# Mutating an antibody Fv against an XRE-family HTH domain

The target is the XRE-family HTH domain of a DNA-binding transcriptional regulator from Halarsenatibacter silvermanii.

Target sequence: MYYYYQKNRLDNLIKHRVERGLTQQDMADYLGMGRSTYQRKEYGENQFLLNESIILMLFFGEPFMDLFGDLFESFARMEVDKNS

Starting Fv, numbered sequentially along each chain: VH: QVQLVESGGGVVQPGRSLRLSCAASGFRFKIYIMHWVRQAPGKGLEWVAIIGRFGREKYYADSVKGRFTISRDNSKNTLHLQMNSLRAEDTAIYYCAREAPLTQIFSFYYAMDVWGQGTTVTVSS VL: QSVLTQPPSVSEAPRQRVTISCSGSSSNIGSNGVNWYQQFPGKAPKLLIYYNNQRSSGVSDRFSGSKSGTSASLAISGLQSEDEAYYYCAAWDSSTNSVVFGGGTKLTVL

A model of the two together, with the target as the first chain:
Amino acid sequence: MYYYYQKNRLDNLIKHRVERGLTQQDMADYLGMGRSTYQRKEYGENQFLLNESIILMLFFGEPFMDLFGDLFESFARMEVDKNS
Amino acid sequence: QVQLVESGGGVVQPGRSLRLSCAASGFRFKIYIMHWVRQAPGKGLEWVAIIGRFGREKYYADSVKGRFTISRDNSKNTLHLQMNSLRAEDTAIYYCAREAPLTQIFSFYYAMDVWGQGTTVTVSS
Amino acid sequence: QSVLTQPPSVSEAPRQRVTISCSGSSSNIGSNGVNWYQQFPGKAPKLLIYYNNQRSSGVSDRFSGSKSGTSASLAISGLQSEDEAYYYCAAWDSSTNSVVFGGGTKLTVL
């Protein structure tokens, strides 16, 4: 059984959003979801769907790792802990 | 109401420069991809340039590459076209146009759903 | 010299049906959605059909679009005199990283 605990805020995504003067409501409207739903996903309390992640990549014009790399850091830490 | 208004057209001599502006209102300008399209007198539509939401991705028609620069200022809701080394064949009405947003990630269509009324550029001796 | 080929003009009697063809290639129509614009003299273009067959908001269901291979078609049924305009097809061209237009078709209602 493999468990991912969502403690990782998507700081890279937040940075890109804020640098462009975009609110969480702007992103929620663009993705067709509620603001609180977007906020929970951005804060790592829920996960974006794959399609939502791809839409965000196209929207920002940023590579996946530049938006969502925080997820891979958490994932990479778990792999290292298993091996050490 | 959703509106695009172009300005900056005029009569200029070949080799000179002009800067066109497009003021956007009634919508969240910064979330839309934008285009310039031109139409020579009595002729069809010719695409000129596209710019991404945040001013990074830019593509140009071959006829204007190296001479024209598209830009945007999202804080002022404006789109611009810097036109250098103007030629007689650049004579046209220039439209700014808003690209409709994607509703599905693999349904690429690049439709222009809102157009300005255009600004006229005449390049003559 | 337009990349997409349209007939220069079409005409038909009122209440009849007309089609306007648009021929392209694998790098444009074959790979990307086709859009159709209506333009009255002295006016800006108006989006009519997007992504092959989707009507823009407020467009009558007398207008329909279709695509097959590298060709697209705009059909107008129940022709009315107010349909007299120029019609342009357009698509993204992946080989040139540009939007390409057809040369335009003048529709005359007889």

All structures and binding changes described here are computational predictions, not experimental observations.

## Heavy arginine 53 to tyrosine, proline 101 to serine

Q: The starting design has no reliable pose, so heavy Arg53 in CDR-H2 and Pro101 in CDR-H3 have no assignable contacts. What do these mutations do?

A: Computed binding goes down. The pose remains uncertain, leaving no contacts to explain why, and the starting design is kept.

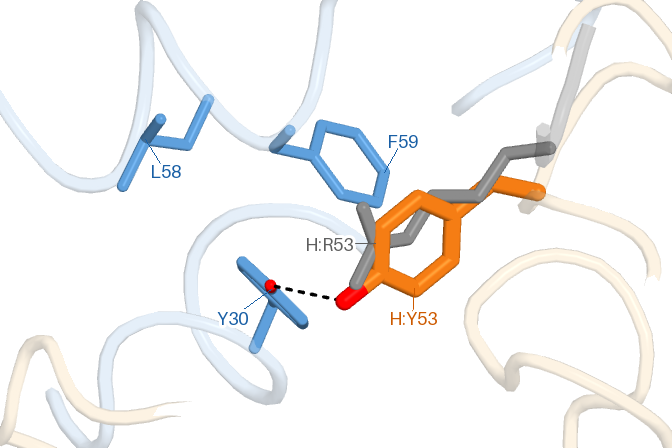
Heavy arginine 53 (gray) to tyrosine (orange), with target Tyr30, Leu58 and Phe59 (blue). Only one of the repeated predictions is pictured each time, with dashes for its possible hydrogen bonds; the discussion ignores those that don't recur across predictions.

## Heavy phenylalanine 54 to arginine, isoleucine 105 to alanine

Q: Heavy Phe54 in CDR-H2 and Ile105 in CDR-H3 also lack defined partners. How does a less hydrophobic pair fare?

A: Computed binding goes down, again without a settled pose. Losing nonpolar surface may be the cause.

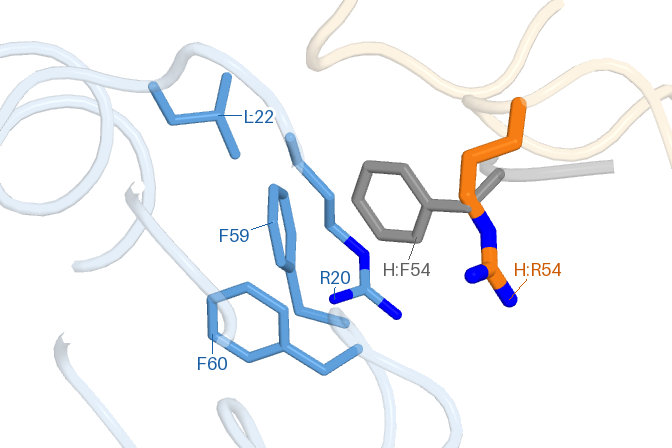
Heavy phenylalanine 54 to arginine, with target Arg20, Leu22, Phe59 and Phe60.

## Heavy phenylalanine 54 to tryptophan, isoleucine 105 to leucine

Q: What if the same two positions take different hydrophobic side chains?

A: Computed binding goes up, making this the best design so far, and a defined pose appears. Heavy Trp54 lies against target Arg20, Leu22, Phe59 and Phe60 and hydrogen-bonds to the backbone of both phenylalanines. Heavy Leu105 meets target Asn51 and Ile54. Tryptophan's broad ring and NH donor plausibly suit this patch, though either mutation could contribute.

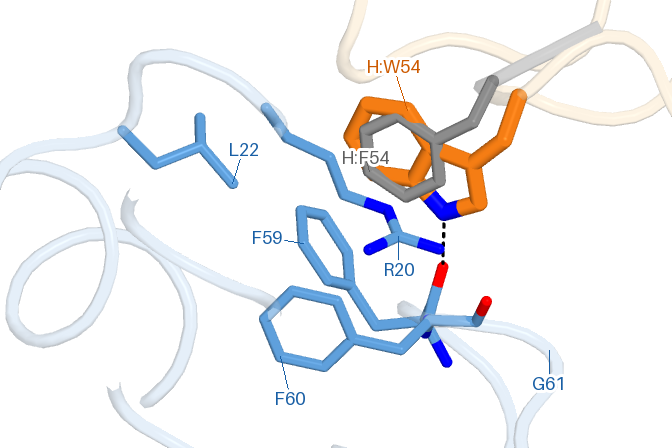
Heavy phenylalanine 54 to tryptophan, with target Arg20, Leu22, Phe59 and Phe60.

## Heavy arginine 53 to serine, leucine 102 to arginine, phenylalanine 108 to aspartate

Q: Heavy Arg53 now hydrogen-bonds to target Tyr30 and rests on Phe59. In CDR-H3, heavy Phe108 covers target Leu58, which heavy Leu102 only grazes. What follows from replacing all three?

A: Computed binding goes down sharply, and the Fv can no longer be placed reliably. Charged side chains probably make poor neighbors for nonpolar target Leu58.

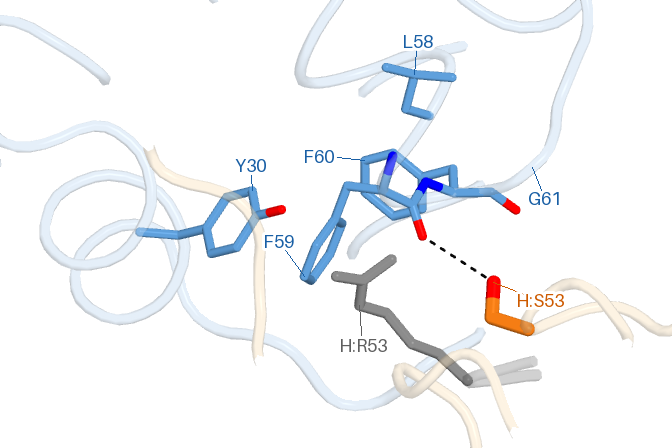
Heavy arginine 53 to serine, with target Tyr30, Leu58 and Phe59.

## Heavy arginine 53 to histidine, tryptophan 54 to phenylalanine, arginine 56 to lysine

Q: Heavy Arg53 and Trp54 both touch target Phe59. Heavy Arg56, near the like-charged target Arg20, forms a salt bridge with target Glu62 and hydrogen-bonds to the backbone of Phe60 and Gly61. How does this CDR-H2 design compare?

A: Computed binding goes down, with no dependable pose. Phenylalanine lacks tryptophan's NH and lysine offers fewer hydrogen bonds than arginine, either of which could matter.

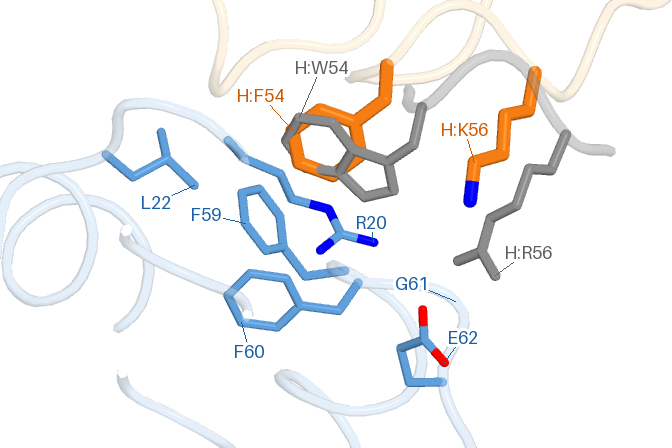
Heavy tryptophan 54 to phenylalanine and arginine 56 to lysine, with target Arg20, Phe59, Phe60 and Glu62.

## Heavy isoleucine 31 to leucine, arginine 53 to histidine, proline 101 to phenylalanine

Q: Heavy Ile31 in CDR-H1 touches target Phe59, heavy Arg53 engages target Tyr30 and Phe59, and heavy Pro101 has no lasting contact. Which way does the prediction move?

A: Computed binding goes up greatly, and all three mutations carry forward. Heavy Leu31 reaches target Asp26 as well as Phe59. Heavy His53 keeps arginine's contacts and also lies against target Tyr30, as does heavy Phe101. Surrounding that tyrosine with rings may explain the gain. Elsewhere, heavy Arg28 replaces Lys30 in bonding to the target Gly21 backbone, and heavy Phe106 meets target Ile54.

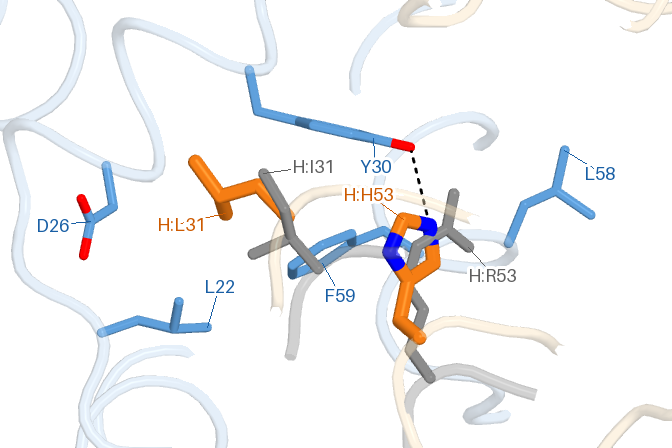
Heavy arginine 53 to histidine and isoleucine 31 to leucine, with target Asp26, Tyr30 and Phe59.

## Heavy alanine 100 to glutamate, phenylalanine 106 to isoleucine, serine 107 to arginine

Q: Of these CDR-H3 residues, only heavy Phe106 has a steady partner, target Ile54. What is the effect?

A: Computed binding goes down. Heavy Glu100 and Ile106 make no lasting contact, and heavy Arg107 just brushes target Leu58. Lost packing or a charge beside that leucine may be responsible.

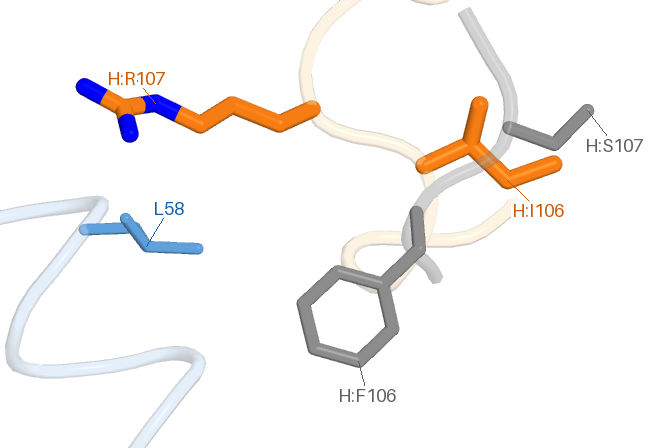
Heavy phenylalanine 106 to isoleucine and serine 107 to arginine near target Leu58, with the old binder overlaid on the new pose.

## Heavy lysine 30 to aspartate, tryptophan 54 to glutamine, phenylalanine 101 to glutamate

Q: Heavy Lys30 bonds to the target Arg20 backbone and, like heavy Trp54, touches target Leu22. Heavy Phe101 rests on target Tyr30. How do polar replacements fare?

A: Computed binding goes down steeply, and the pose becomes uncertain. Two aromatic surfaces vanish, and heavy Glu101 may be repelled by target Asp29.

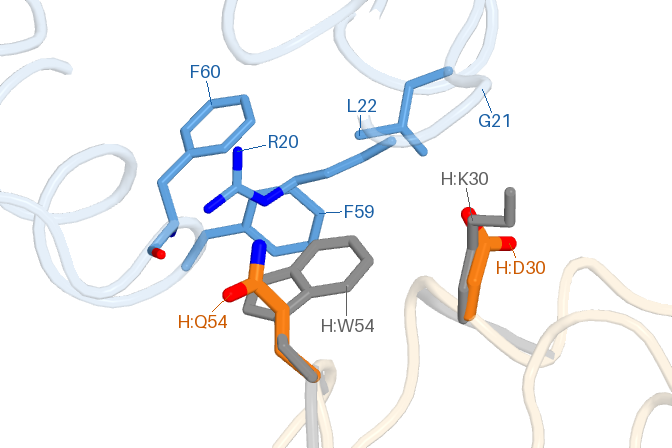
Heavy tryptophan 54 to glutamine and lysine 30 to aspartate, overlaid on the earlier pose, with target Arg20, Leu22 and Phe59.

## Heavy leucine 31 to isoleucine, tryptophan 54 to leucine

Q: Heavy Leu31 touches target Asp26 and Phe59, while heavy Trp54 spans target Arg20, Leu22, Phe59 and Phe60. What happens when both change but stay hydrophobic?

A: Computed binding goes far down, with no clear pose. Hydrophobicity alone seems insufficient: isoleucine branches closer to the backbone, and leucine has neither ring nor side-chain donor.

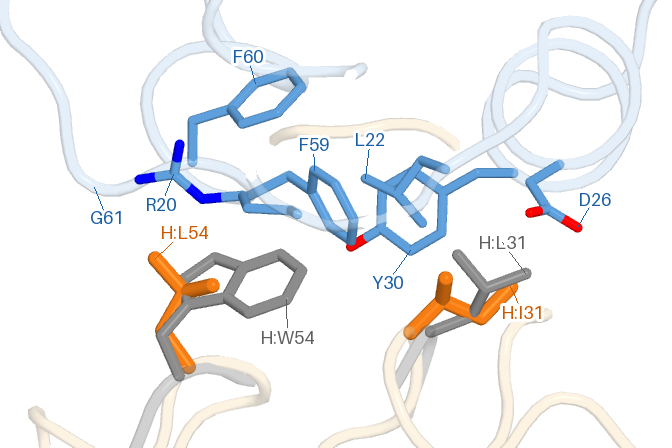
Heavy leucine 31 to isoleucine and tryptophan 54 to leucine, overlaid on the earlier pose, with target Leu22, Asp26 and Phe59.

## Heavy leucine 31 to glycine, tryptophan 54 to phenylalanine

Q: Both old residues touch target Phe59, and heavy Trp54 bonds to its backbone. How does this pairing do?

A: Computed binding again goes down heavily, and no reliable pose emerges. Removing one side chain and the other's hydrogen bond likely loosens the fit around target Phe59.

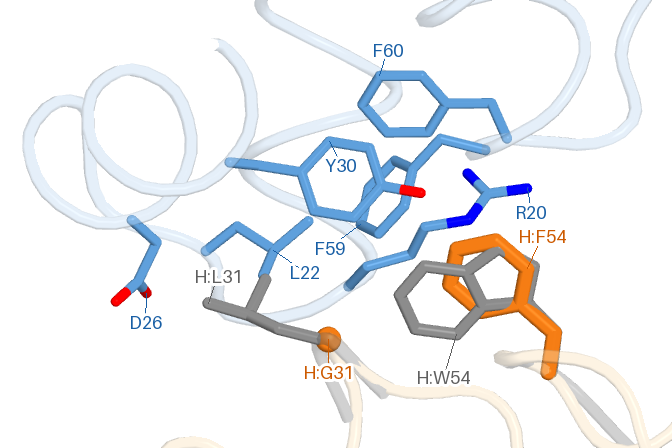
Heavy tryptophan 54 to phenylalanine and leucine 31 to glycine, overlaid on the earlier pose, with target Asp26, Phe59 and Phe60.

## Heavy phenylalanine 106 to isoleucine, tyrosine 109 to serine, methionine 112 to leucine

Q: Heavy Phe106 sits against target Ile54, whereas heavy Tyr109 and Met112 have no steady target partner. What results?

A: Computed binding goes up, and this becomes the best design so far. Heavy Ile106 touches target Asn51 and Ile54. Heavy Thr103 now meets target Leu31 and Gly32, and heavy Gln104 bonds to that leucine's backbone, suggesting that CDR-H3 settles differently. Heavy Ile106 also appears in an earlier losing design, so its companions seem to matter.

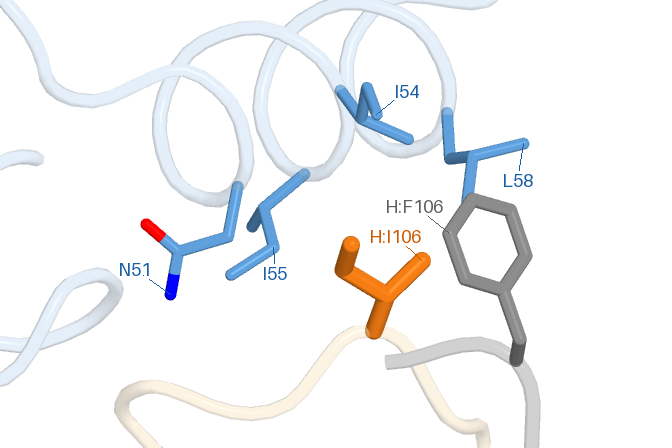
Heavy phenylalanine 106 to isoleucine near target Asn51 and Ile54, with the old binder overlaid on the new pose.

## Heavy leucine 31 to isoleucine, phenylalanine 101 to proline, glutamine 104 to aspartate

Q: Heavy Leu31 touches target Asp26 and Phe59, heavy Phe101 covers target Asp29 and Tyr30, and heavy Gln104 hydrogen-bonds with target Leu31, Gly32 and Asn51. What do the mutations bring?

A: Computed binding goes down by a wide margin. Heavy Ile31 trades target Asp26 for Tyr30, which heavy Pro101 only skims and heavy His53 no longer bonds to. Heavy Asp104 has no stable contact. These losses apparently outweigh new packing by heavy Leu102 and Leu105.

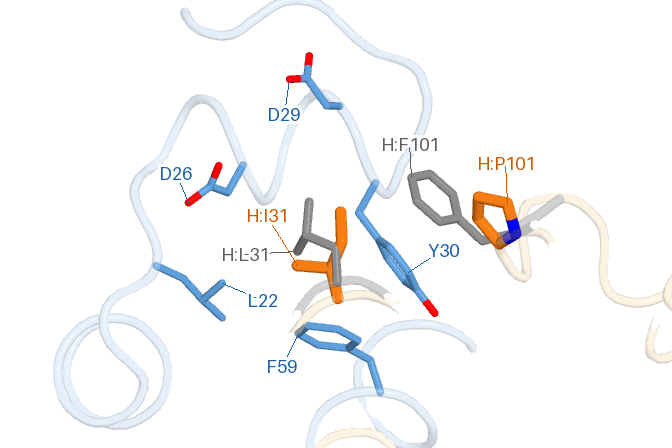
Heavy leucine 31 to isoleucine and phenylalanine 101 to proline, with target Asp26, Asp29, Tyr30 and Phe59.

## Heavy alanine 100 to glutamate and leucine 105 to glutamate, light serine 56 to alanine

Q: Heavy Leu105 now only grazes target Ile55. Heavy Ala100 and light Ser56, in CDR-L2, make no regular contact. How does this design compare?

A: Computed binding goes up, and all three mutations are kept. Heavy Glu105 likewise grazes target Ile55, and the other two still lack partners. Heavy Gln104 gains a hydrogen bond to target Glu52, which may help, but the mutated residues' own contacts do not explain the result.

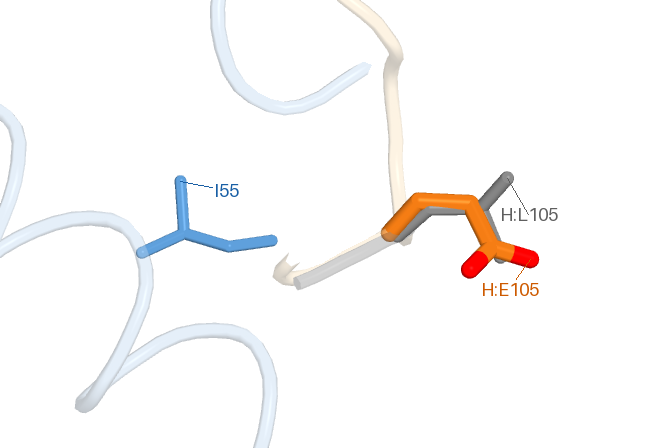
Heavy leucine 105 to glutamate, with target Ile55.

## Heavy arginine 28 to serine, leucine 31 to glutamine, phenylalanine 101 to threonine

Q: Heavy Arg28 in CDR-H1 bonds to the target Gly21 backbone and forms a salt bridge with target Asp26, which heavy Leu31 also touches. Heavy Phe101 covers target Asp29 and Tyr30. What do neutral polar residues do here?

A: Computed binding goes down sharply, leaving the pose unresolved. Giving up both the charge pair and nonpolar packing is a likely cause.

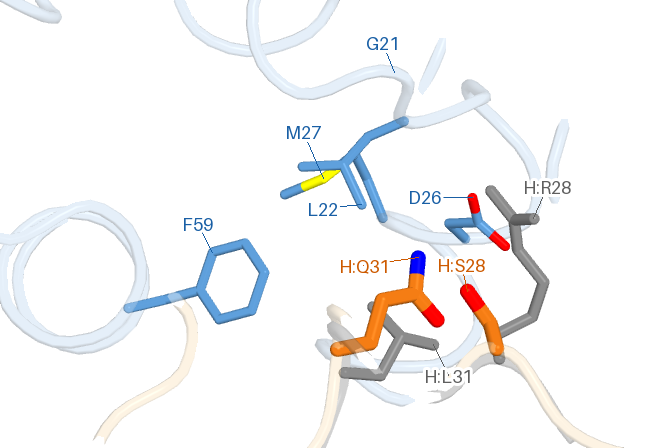
Heavy leucine 31 to glutamine and arginine 28 to serine, overlaid on the earlier pose, with target Gly21, Asp26 and Phe59.

## Heavy histidine 53 to arginine, tryptophan 54 to phenylalanine, isoleucine 106 to leucine

Q: Heavy His53 engages target Tyr30 and Phe59, heavy Trp54 the patch around target Phe59 and Phe60, and heavy Ile106 target Asn51 and Ile54. How do related side chains perform?

A: Computed binding goes down a long way. Heavy Arg53 keeps histidine's contacts, but heavy Phe54 loses target Phe60 and the bond to the Phe59 backbone. Heavy Leu106 exchanges target Asn51 for Ile55. The missing tryptophan is a plausible cause, though it is not tested alone.

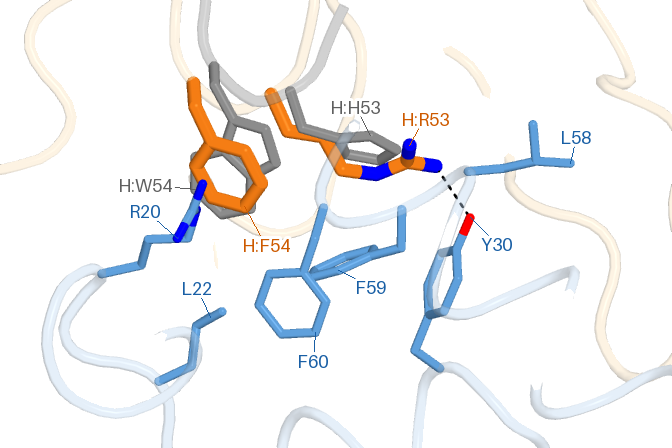
Heavy tryptophan 54 to phenylalanine and histidine 53 to arginine, with target Tyr30, Phe59 and Phe60.

## Heavy leucine 31 to phenylalanine, phenylalanine 101 to isoleucine

Q: Heavy Leu31 meets target Asp26 and Phe59, and heavy Phe101 meets target Asp29 and Tyr30. What if the aromatic ring changes places?

A: Computed binding goes down greatly. Both new residues touch target Tyr30, but heavy Phe31 misses target Phe59, heavy Ile101 misses target Asp29, and heavy His53 loses its hydrogen bond. The fit around the tyrosine appears sensitive to shape.

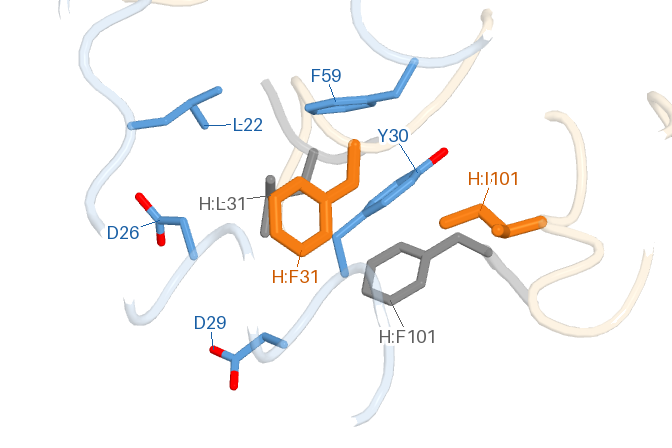
Heavy leucine 31 to phenylalanine and phenylalanine 101 to isoleucine, with target Asp26, Asp29, Tyr30 and Phe59.

## Heavy leucine 31 to serine, tryptophan 54 to tyrosine, isoleucine 106 to valine

Q: Heavy Leu31 and Trp54 share target Phe59, and heavy Ile106 touches target Asn51 and Ile54. What comes of making all three smaller?

A: Computed binding goes down steeply, without a trustworthy pose. The smaller side chains probably cover less of the target's nonpolar surface.

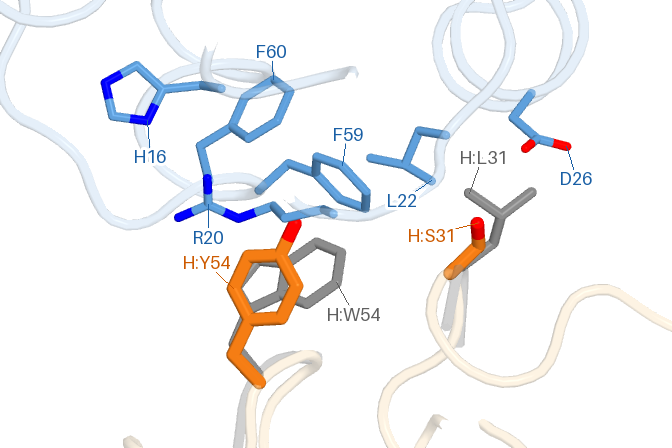
Heavy tryptophan 54 to tyrosine and leucine 31 to serine, overlaid on the earlier pose, with target Arg20, Asp26 and Phe59.

## The mutations carried forward

The best design overall carries heavy Leu31, His53, Trp54, Glu100, Phe101, Glu105, Ile106, Ser109 and Leu112, plus light Ala56. Its computed binding is far above the starting design's, and its interface is confidently predicted.

Final sequence: VH: QVQLVESGGGVVQPGRSLRLSCAASGFRFKLYIMHWVRQAPGKGLEWVAIIGHWGREKYYADSVKGRFTISRDNSKNTLHLQMNSLRAEDTAIYYCAREEFLTQEISFSYALDVWGQGTTVTVSS VL: QSVLTQPPSVSEAPRQRVTISCSGSSSNIGSNGVNWYQQFPGKAPKLLIYYNNQRASGVSDRFSGSKSGTSASLAISGLQSEDEAYYYCAAWDSSTNSVVFGGGTKLTVL

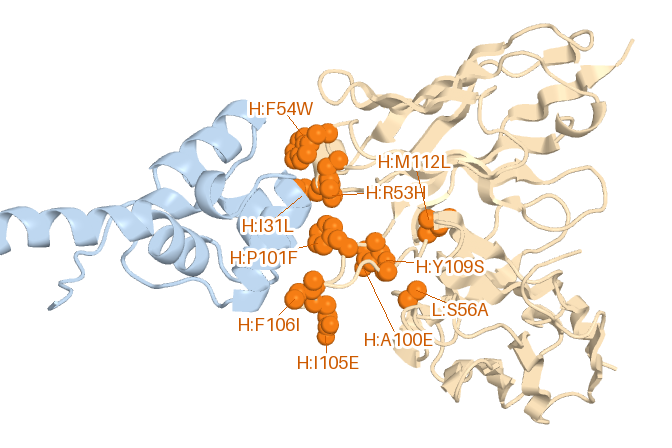
The final complex, with the target pale blue, the binder pale orange and mutated side chains as orange spheres.

## What this target wants

The predictions favor a heavy-chain interface built around target Tyr30 and Phe59. Heavy position 54 suits tryptophan, which combines broad packing with a hydrogen bond to the target backbone. Every design replacing it fares worse, although always alongside other mutations. Heavy Leu31, His53 and Phe101 are favored as a set, with leucine on target Asp26 and Phe59 and both rings on target Tyr30.

Around this core, the modelled interface uses long hydrogen-bond donors at heavy Arg28, Lys30, Arg56 and Gln104 to reach the target backbone, with the first also pairing with target Asp26. Heavy Thr103 rests on target Leu31 and Gly32, while nonpolar heavy Ile106 and Phe108 cover target Ile54 and Leu58.

The predictions tolerate glutamate at heavy positions 100 and 105, which make little or no contact. They argue against placing charge beside target Leu58, and against shrinking or reshaping heavy Leu31, Trp54 and Phe101, even with chemically similar residues.